# Changing a minibinder against a Serratia plymuthica virulence factor

The target is a virulence factor from Serratia plymuthica.

Target sequence: MQLDYELKKDKRKILYEKGEELIYLYIKWAKYVSMFQTQNIQLLKGDLTESVALKVRSETSENIDHDRVLALIHAYFPEIKVQFDVADKYRSEAVMAYFAFKAGSKSKSDTLDAIHENADLFDREVKVFNEKLSEILKVNN

Starting binder sequence: MLSSSSLKAVRAAAEDFLNSDDPSEAFAKFLSALSKVMSDAEDRIEAIKLIKEIKKRYKFSPELRDALEIVEFGLQ

Predicted structure:
Amino acid sequence: MQLDYELKKDKRKILYEKGEELIYLYIKWAKYVSMFQTQNIQLLKGDLTESVALKVRSETSENIDHDRVLALIHAYFPEIKVQFDVADKYRSEAVMAYFAFKAGSKSKSDTLDAIHENADLFDREVKVFNEKLSEILKVNN
Amino acid sequence: MLSSSSLKAVRAAAEDFLNSDDPSEAFAKFLSALSKVMSDAEDRIEAIKLIKEIKKRYKFSPELRDALEIVEFGLQ
């Protein structure tokens, strides 16, 4: 009985620490994605040069640790994978729209519409992810 | 299995892009290969690693390097 209580307490402490790390890394990634889409809108409108955009992206992408984010989800919070995948889908749709524009297969107007829609959906799903992970951490405390 | 085939296609398209006299056409092929890995985070991570390896291994014109970096940073 006493040993079982101590093991559960230690397990909750570990989950809390890993959950805080995951939130931290996920927010860094989400900010990068949001900046990336904002810059693509600016590039499409002629308000930003490719040279400046690439420099900022190079500097900010150093803060992203995909391997660690996925490891934390798989090892400690597999139930949050659904929310991660939904957000990542919206990120992918916005990025692919921009790539299609750069390849000449999508108009500027259609590209702007796709980026705006998917960036808004991404930001909402990031909020859902953060709220659900915080909820998981509260229940286990 | 499908990830491995998709990553092979990304590598082949990246190599075509690097050797192409028509960057627009090669870029379109590269984007087509990428669409197969964009929605799977594990495949996307491997594609990023592949692009970084290619950037290290080869010298590029500034235009080709910028185009490759547009792709790399969009995969993040």

Every structure and binding outcome here is a computed prediction, not a measurement.

## Ala28Asn/Ile70Val

Binder Ala28, in helix 2, has no stable contact, while Ile70, in helix 4, touches target Glu50 and Phe99. If Ala28Asn/Ile70Val is made, binding is likely to be far poorer than at the start.

The binder shifts: Asn28 meets target Ala103, Val70 meets target Phe36 and Tyr98, and Met38 loses target Ser92 and Val95. The shift may explain the loss, but either change could cause it.

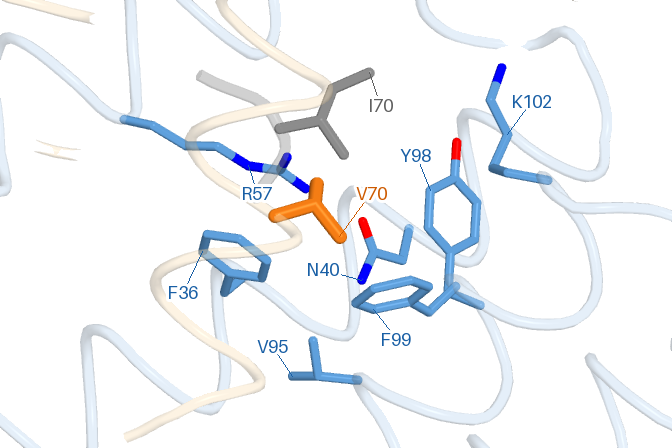
Ile70Val near target Phe36, Tyr98 and Phe99, with the old side chain gray, the new one orange and target residues blue. In every panel, a dashed line is a polar contact in that particular model; the discussion ignores those that don't recur across predictions.

## Leu31Ile/Ile70Asp

Binder Leu31, in helix 2, rests against target Phe99 and Ala103, and Ile70 against target Glu50 and Phe99. Relative to the running best, still the starting design, Leu31Ile/Ile70Asp is predicted to make a better binder. Both changes carry forward.

Ile31 keeps target Phe99, and Asp70 forms a salt bridge with target Lys102. That attraction may outweigh repulsion from nearby target Glu50, although neither change is tested alone.

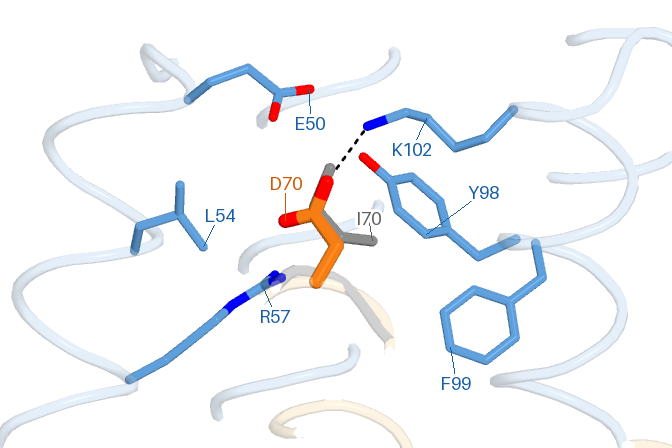
Ile70Asp near target Glu50, Phe99 and Lys102.

## Lys49Glu/Phe73Leu/Leu75Lys

Binder Lys49, in helix 3, forms a salt bridge with target Asp67. In helix 4, Phe73 lies against target Leu54, Arg57 and Ser58, while Leu75 grazes target His66 and Arg91. With the running best as the baseline, these changes sharply lower predicted affinity.

The binder cannot be placed reliably. Reversing a paired charge and removing an aromatic ring are both plausible causes.

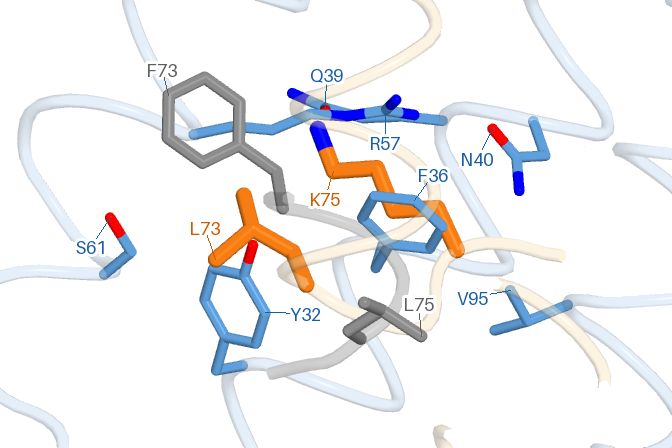
Phe73Leu/Leu75Lys overlaid on the earlier pose, near target Tyr32, Arg57 and Ser61.

## Leu75His

Here binder Leu75, with its faint contact to target His66 and Arg91, changes alone. The Leu75His variant's predicted engagement with the target fades greatly.

Its position is too uncertain for contacts to explain why.

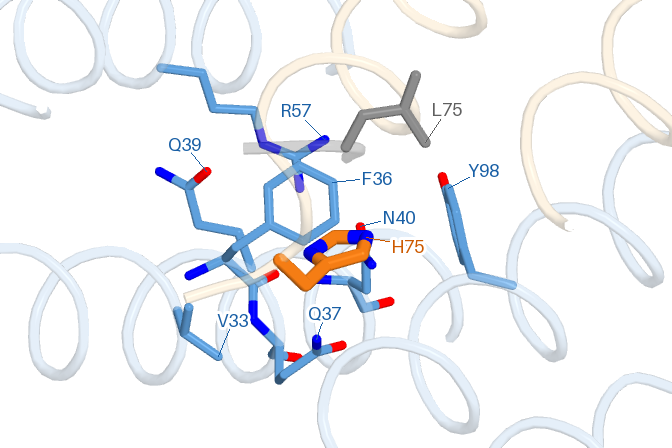
Leu75His overlaid on the earlier pose, near target Phe36, Gln39 and Asn40.

## Asp70Ser/Gln76Tyr

Binder Asp70 pairs with target Lys102. The terminal Gln76 touches target Tyr32 and Ser61, with backbone hydrogen bonds to target Trp29 and His66. If Asp70Ser/Gln76Tyr is made, binding is expected to be comparable, and the running best stays.

Ser70 loses both the salt bridge and the repulsion from target Glu50. Tyr76 gains target Ile64 but drops the His66 bond. Gains and losses may cancel.

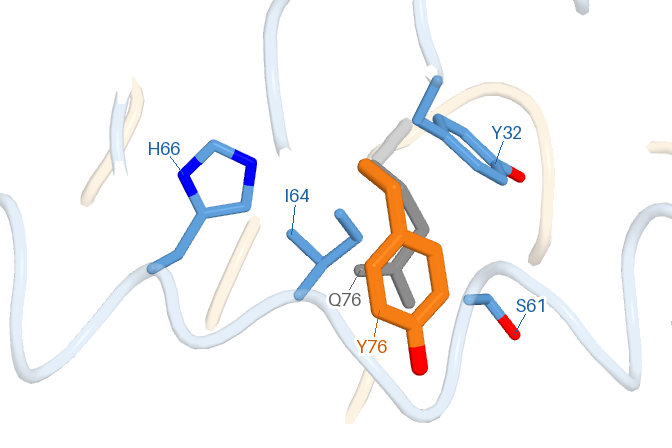
Gln76Tyr near target Tyr32, Ser61, Ile64 and His66.

## Leu75Tyr

Binder Leu75 still only brushes target His66 and Arg91. Relative to the running best, Leu75Tyr is predicted to make a better binder, and it is kept.

Tyr75 lies against target Arg91, Ser92, Val95 and Met96, hydrogen bonding to both the side chain and backbone of Ser92. A large ring tipped with a hydroxyl probably offers a combination of reach and bonding that neither leucine nor histidine can match.

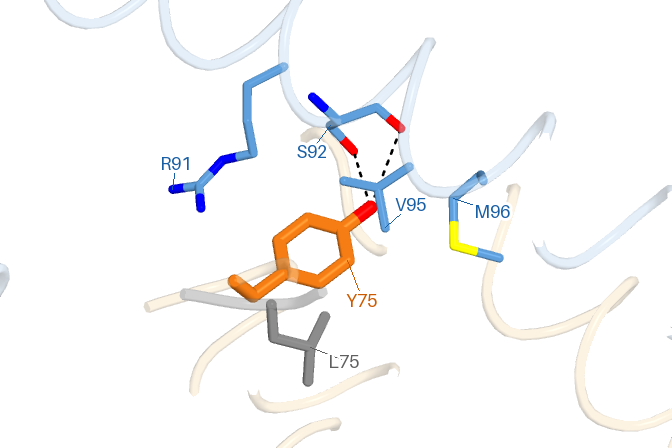
Leu75Tyr near target Arg91, Ser92, Val95 and Met96.

## Phe27Tyr/Ala28Glu/Leu34Phe

In binder helix 2, Phe27 and Ala28 now touch target Ala103, and Leu34 skims target Met96. Against the running best, these changes greatly lower predicted affinity.

No dependable bound arrangement emerges. All three side chains grow and one gains a charge, so the helix may no longer fit, but no single change can be blamed.

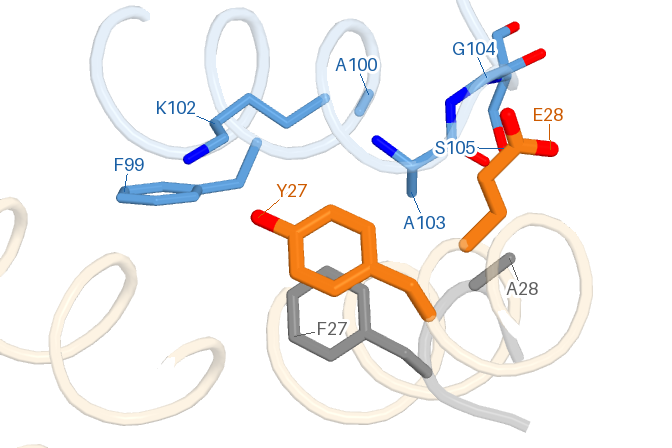
Phe27Tyr/Ala28Glu overlaid on the earlier pose, near target Phe99, Lys102 and Ala103.

## Ser24Lys

Binder Ser24, in helix 2, has no lasting target contact. The Ser24Lys variant's modelled engagement falls steeply.

Lys24 reaches target Ala103, while binder Tyr75 loses target Arg91. A positive charge near target Lys102 may be unfavorable, though the contacts do not explain so large a drop.

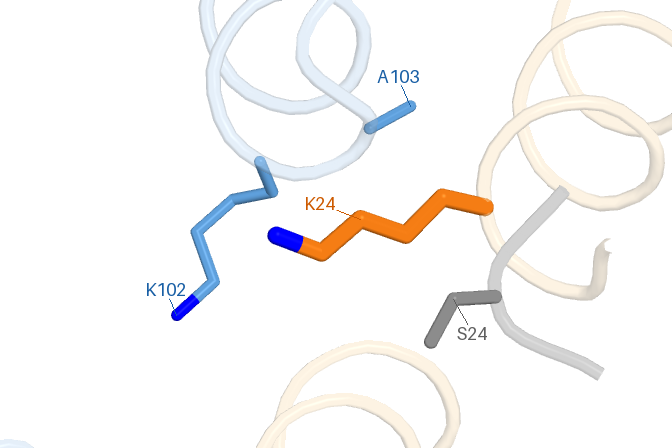
Ser24Lys near target Lys102 and Ala103.

## Asp70Leu

In the running best, binder Asp70 now forms its salt bridge with target Arg57 and also touches target Leu54 and Phe99. If Asp70Leu is made, binding is expected to be far poorer.

The binder has no trustworthy placement. Leucine is close to aspartate in size but nonpolar, which suggests that polarity matters beside the target's basic residues.

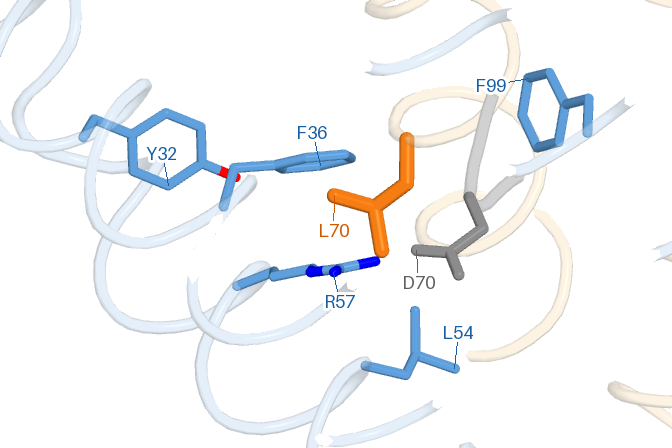
Asp70Leu near target Leu54, Arg57 and Phe99.

## Ser35Ala

Binder Ser35, in helix 2, contacts target Met96. Relative to the running best, Ser35Ala is predicted to make a much poorer binder.

Ala35 hardly reaches that methionine, and binder Asp70 loses its close packing with target Arg57. Trimming the side chain may loosen the fit, although these differences look small for the effect.

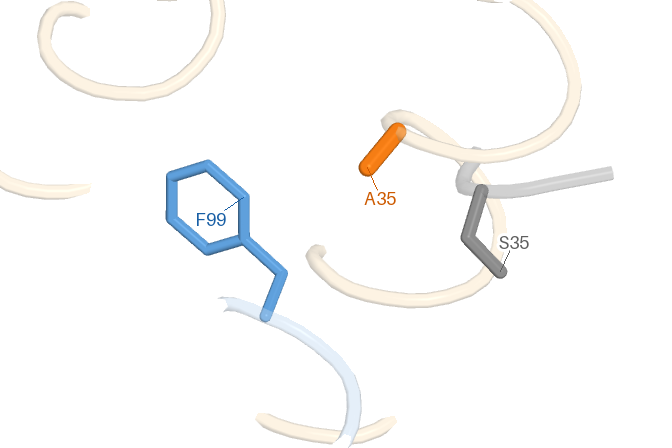
Ser35Ala near target Phe99, with the old binder overlaid on the new pose.

## Ala28Leu/Phe73Ile

Binder Ala28 touches target Ala103, and Phe73 covers target Leu54, Arg57, Ser58 and Ser61. With the running best as the baseline, Ala28Leu/Phe73Ile sharply lowers computed affinity.

The bound position is unresolved. Leucine may crowd a close approach, or branched isoleucine may substitute poorly for a flat ring.

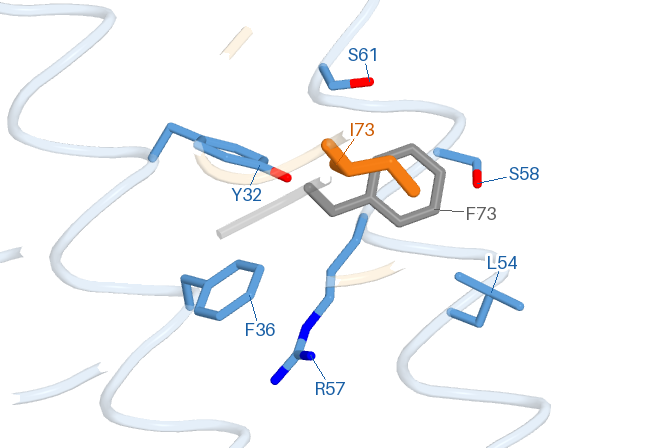
Phe73Ile near target Leu54, Arg57, Ser58 and Ser61.

## Met38Phe/Asp70Val

Binder Met38, in a loop, touches target Met96 and has a backbone hydrogen bond to target Ser92, while Asp70 pairs with target Arg57. The variant's predicted engagement weakens greatly.

No reliable contacts can be read. Valine cannot form a salt bridge, which fits the Asp70Leu result, but the rigid Phe38 may also contribute.

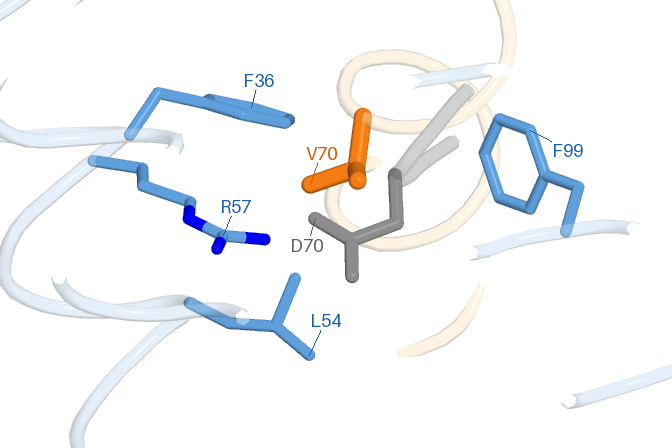
Asp70Val near target Leu54, Arg57 and Phe99.

## Ser35Glu/Val71Leu/Phe73Tyr

Binder Ser35 touches target Met96, Val71 in helix 4 touches target Phe99, and Phe73 lies along the target helix bearing Ser58. If these changes are made, binding is expected to be better. All three carry forward.

Each new residue keeps its predecessor's partners. Tyr73 adds a hydrogen bond to target Ser58, and binder Glu69 now meets target Leu54. The hydroxyl may help, but so may the longer side chains at 35 and 71.

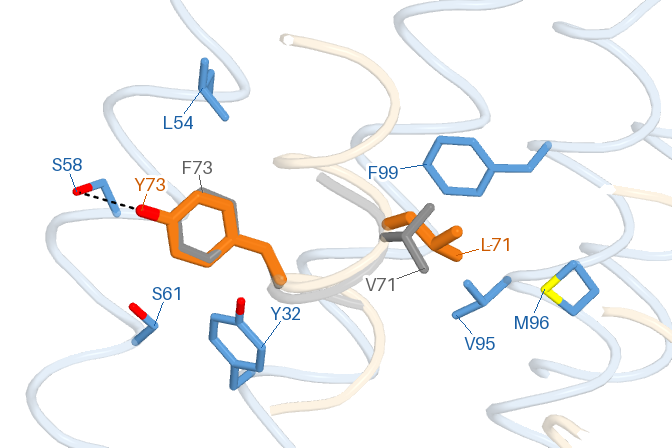
Val71Leu/Phe73Tyr near target Leu54, Ser58, Ser61 and Phe99.

## Gln76Thr

Binder Gln76 touches target Tyr32 and Ser61, and its backbone hydrogen bonds now go to target Trp29 and Arg91. Relative to the running best, Gln76Thr is predicted to make a far poorer binder.

Thr76 holds no stable contact, and binder Ser39 loses its backbone bond to target Ser92. Short, branched threonine probably cannot span a gap that glutamine and tyrosine both cross.

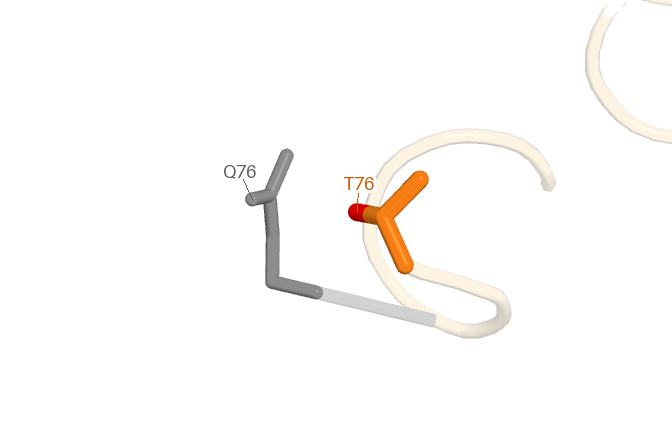
Gln76Thr with the old binder overlaid on the new pose and no target residue close enough to draw.

## Ser39Asn

Binder Ser39, in the loop after helix 2, has a backbone hydrogen bond to target Ser92. Ser39Asn keeps predicted affinity near that of the running best and is not carried forward.

Asn39 touches target Lys89 and hydrogen bonds to target Ser92 and Glu93. Such bonds may gain little because they replace bonds to water.

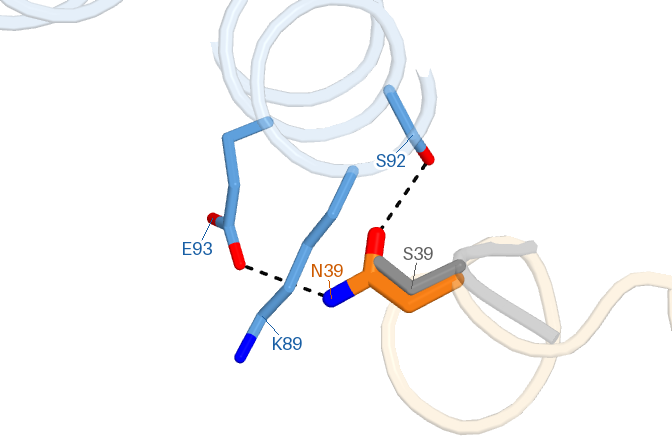
Ser39Asn near target Lys89, Ser92 and Glu93.

## Asp21Lys/Ser39Asn/Gln76Thr

Binder Asp21, in a loop, has no persistent contact. Ser39 bonds to target Ser92, and Gln76 engages target Trp29, Tyr32, Ser61 and Arg91. The variant's modelled engagement drops far below that of the running best.

Its placement is uncertain. Gln76Thr is the likeliest cause, given its effect alone, though Asp21Lys may add to it.

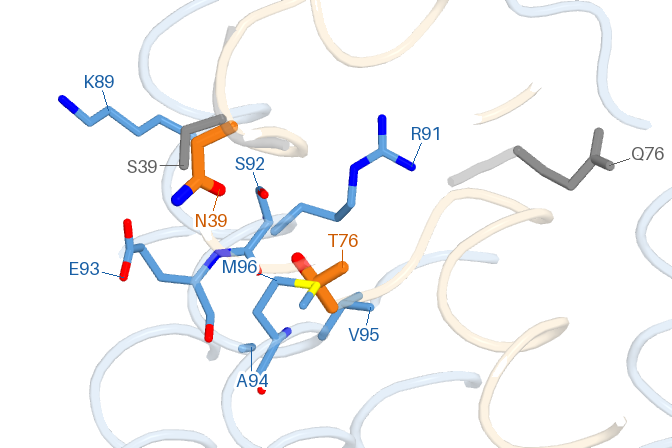
Ser39Asn/Gln76Thr overlaid on the earlier pose, near target Arg91, Ser92 and Glu93.

## Ala28Gly

The methyl group of binder Ala28 sits against target Ala103. If Ala28Gly is made, binding is expected to be much poorer.

Gly28 scarcely reaches that alanine, and binder Ser39 loses its bond to target Ser92. Glycine probably costs both a snug contact and some helix stability.

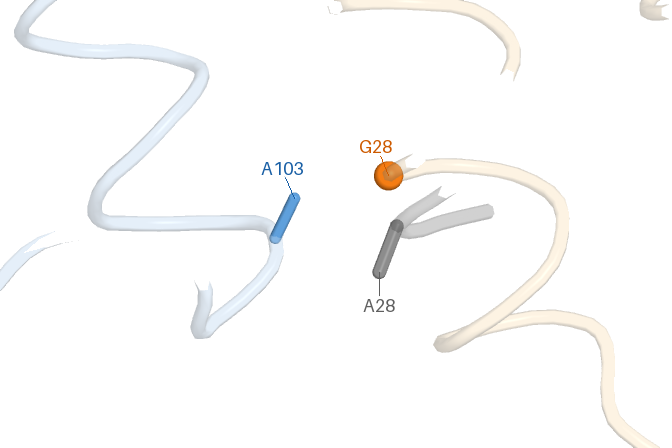
Ala28Gly near target Ala103.

## The overall best design

The best design carries Leu31Ile/Ser35Glu/Ile70Asp/Val71Leu/Phe73Tyr/Leu75Tyr. It is predicted to bind far better than the start, with a confidently modelled interface.

Final sequence: MLSSSSLKAVRAAAEDFLNSDDPSEAFAKFISALEKVMSDAEDRIEAIKLIKEIKKRYKFSPELRDALEDLEYGYQ

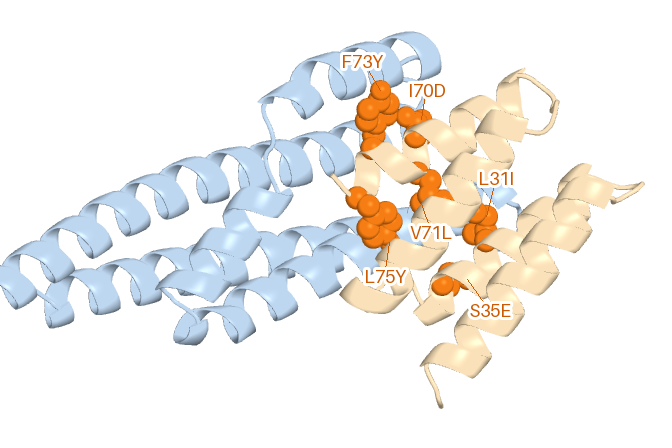
The final complex, with the target pale blue, the binder pale orange and side chains that differ from the start as orange spheres.

## What this target wants from a binder

The predictions favor an interface centered on binder helix 4. Tyrosine at 75, bonding to target Ser92, is the one gain isolated by a single change. Position 73 appears to suit an aromatic ring beside target Leu54 and Ser58. Position 70 favors aspartate near target Arg57 or Lys102, although serine is tolerated alongside Tyr76. Position 76 seems to need enough length to reach target Tyr32 and Ser61.

Nonpolar binder residues at 31 and 71 cover target Phe99, alanine at 28 fits against target Ala103, and serine or glutamate at 35 reaches target Met96. The binder loop at 38 and 39 adds backbone bonds to target Ser92, and binder Arg44 pairs with target Asp88.

As single changes, the predictions disfavor binder Lys24, Gly28, Ala35, Leu70, His75 and Thr76. Larger residues at 28, valine at 70 and aliphatic residues at 73 also fare poorly, though they are seen only alongside other changes.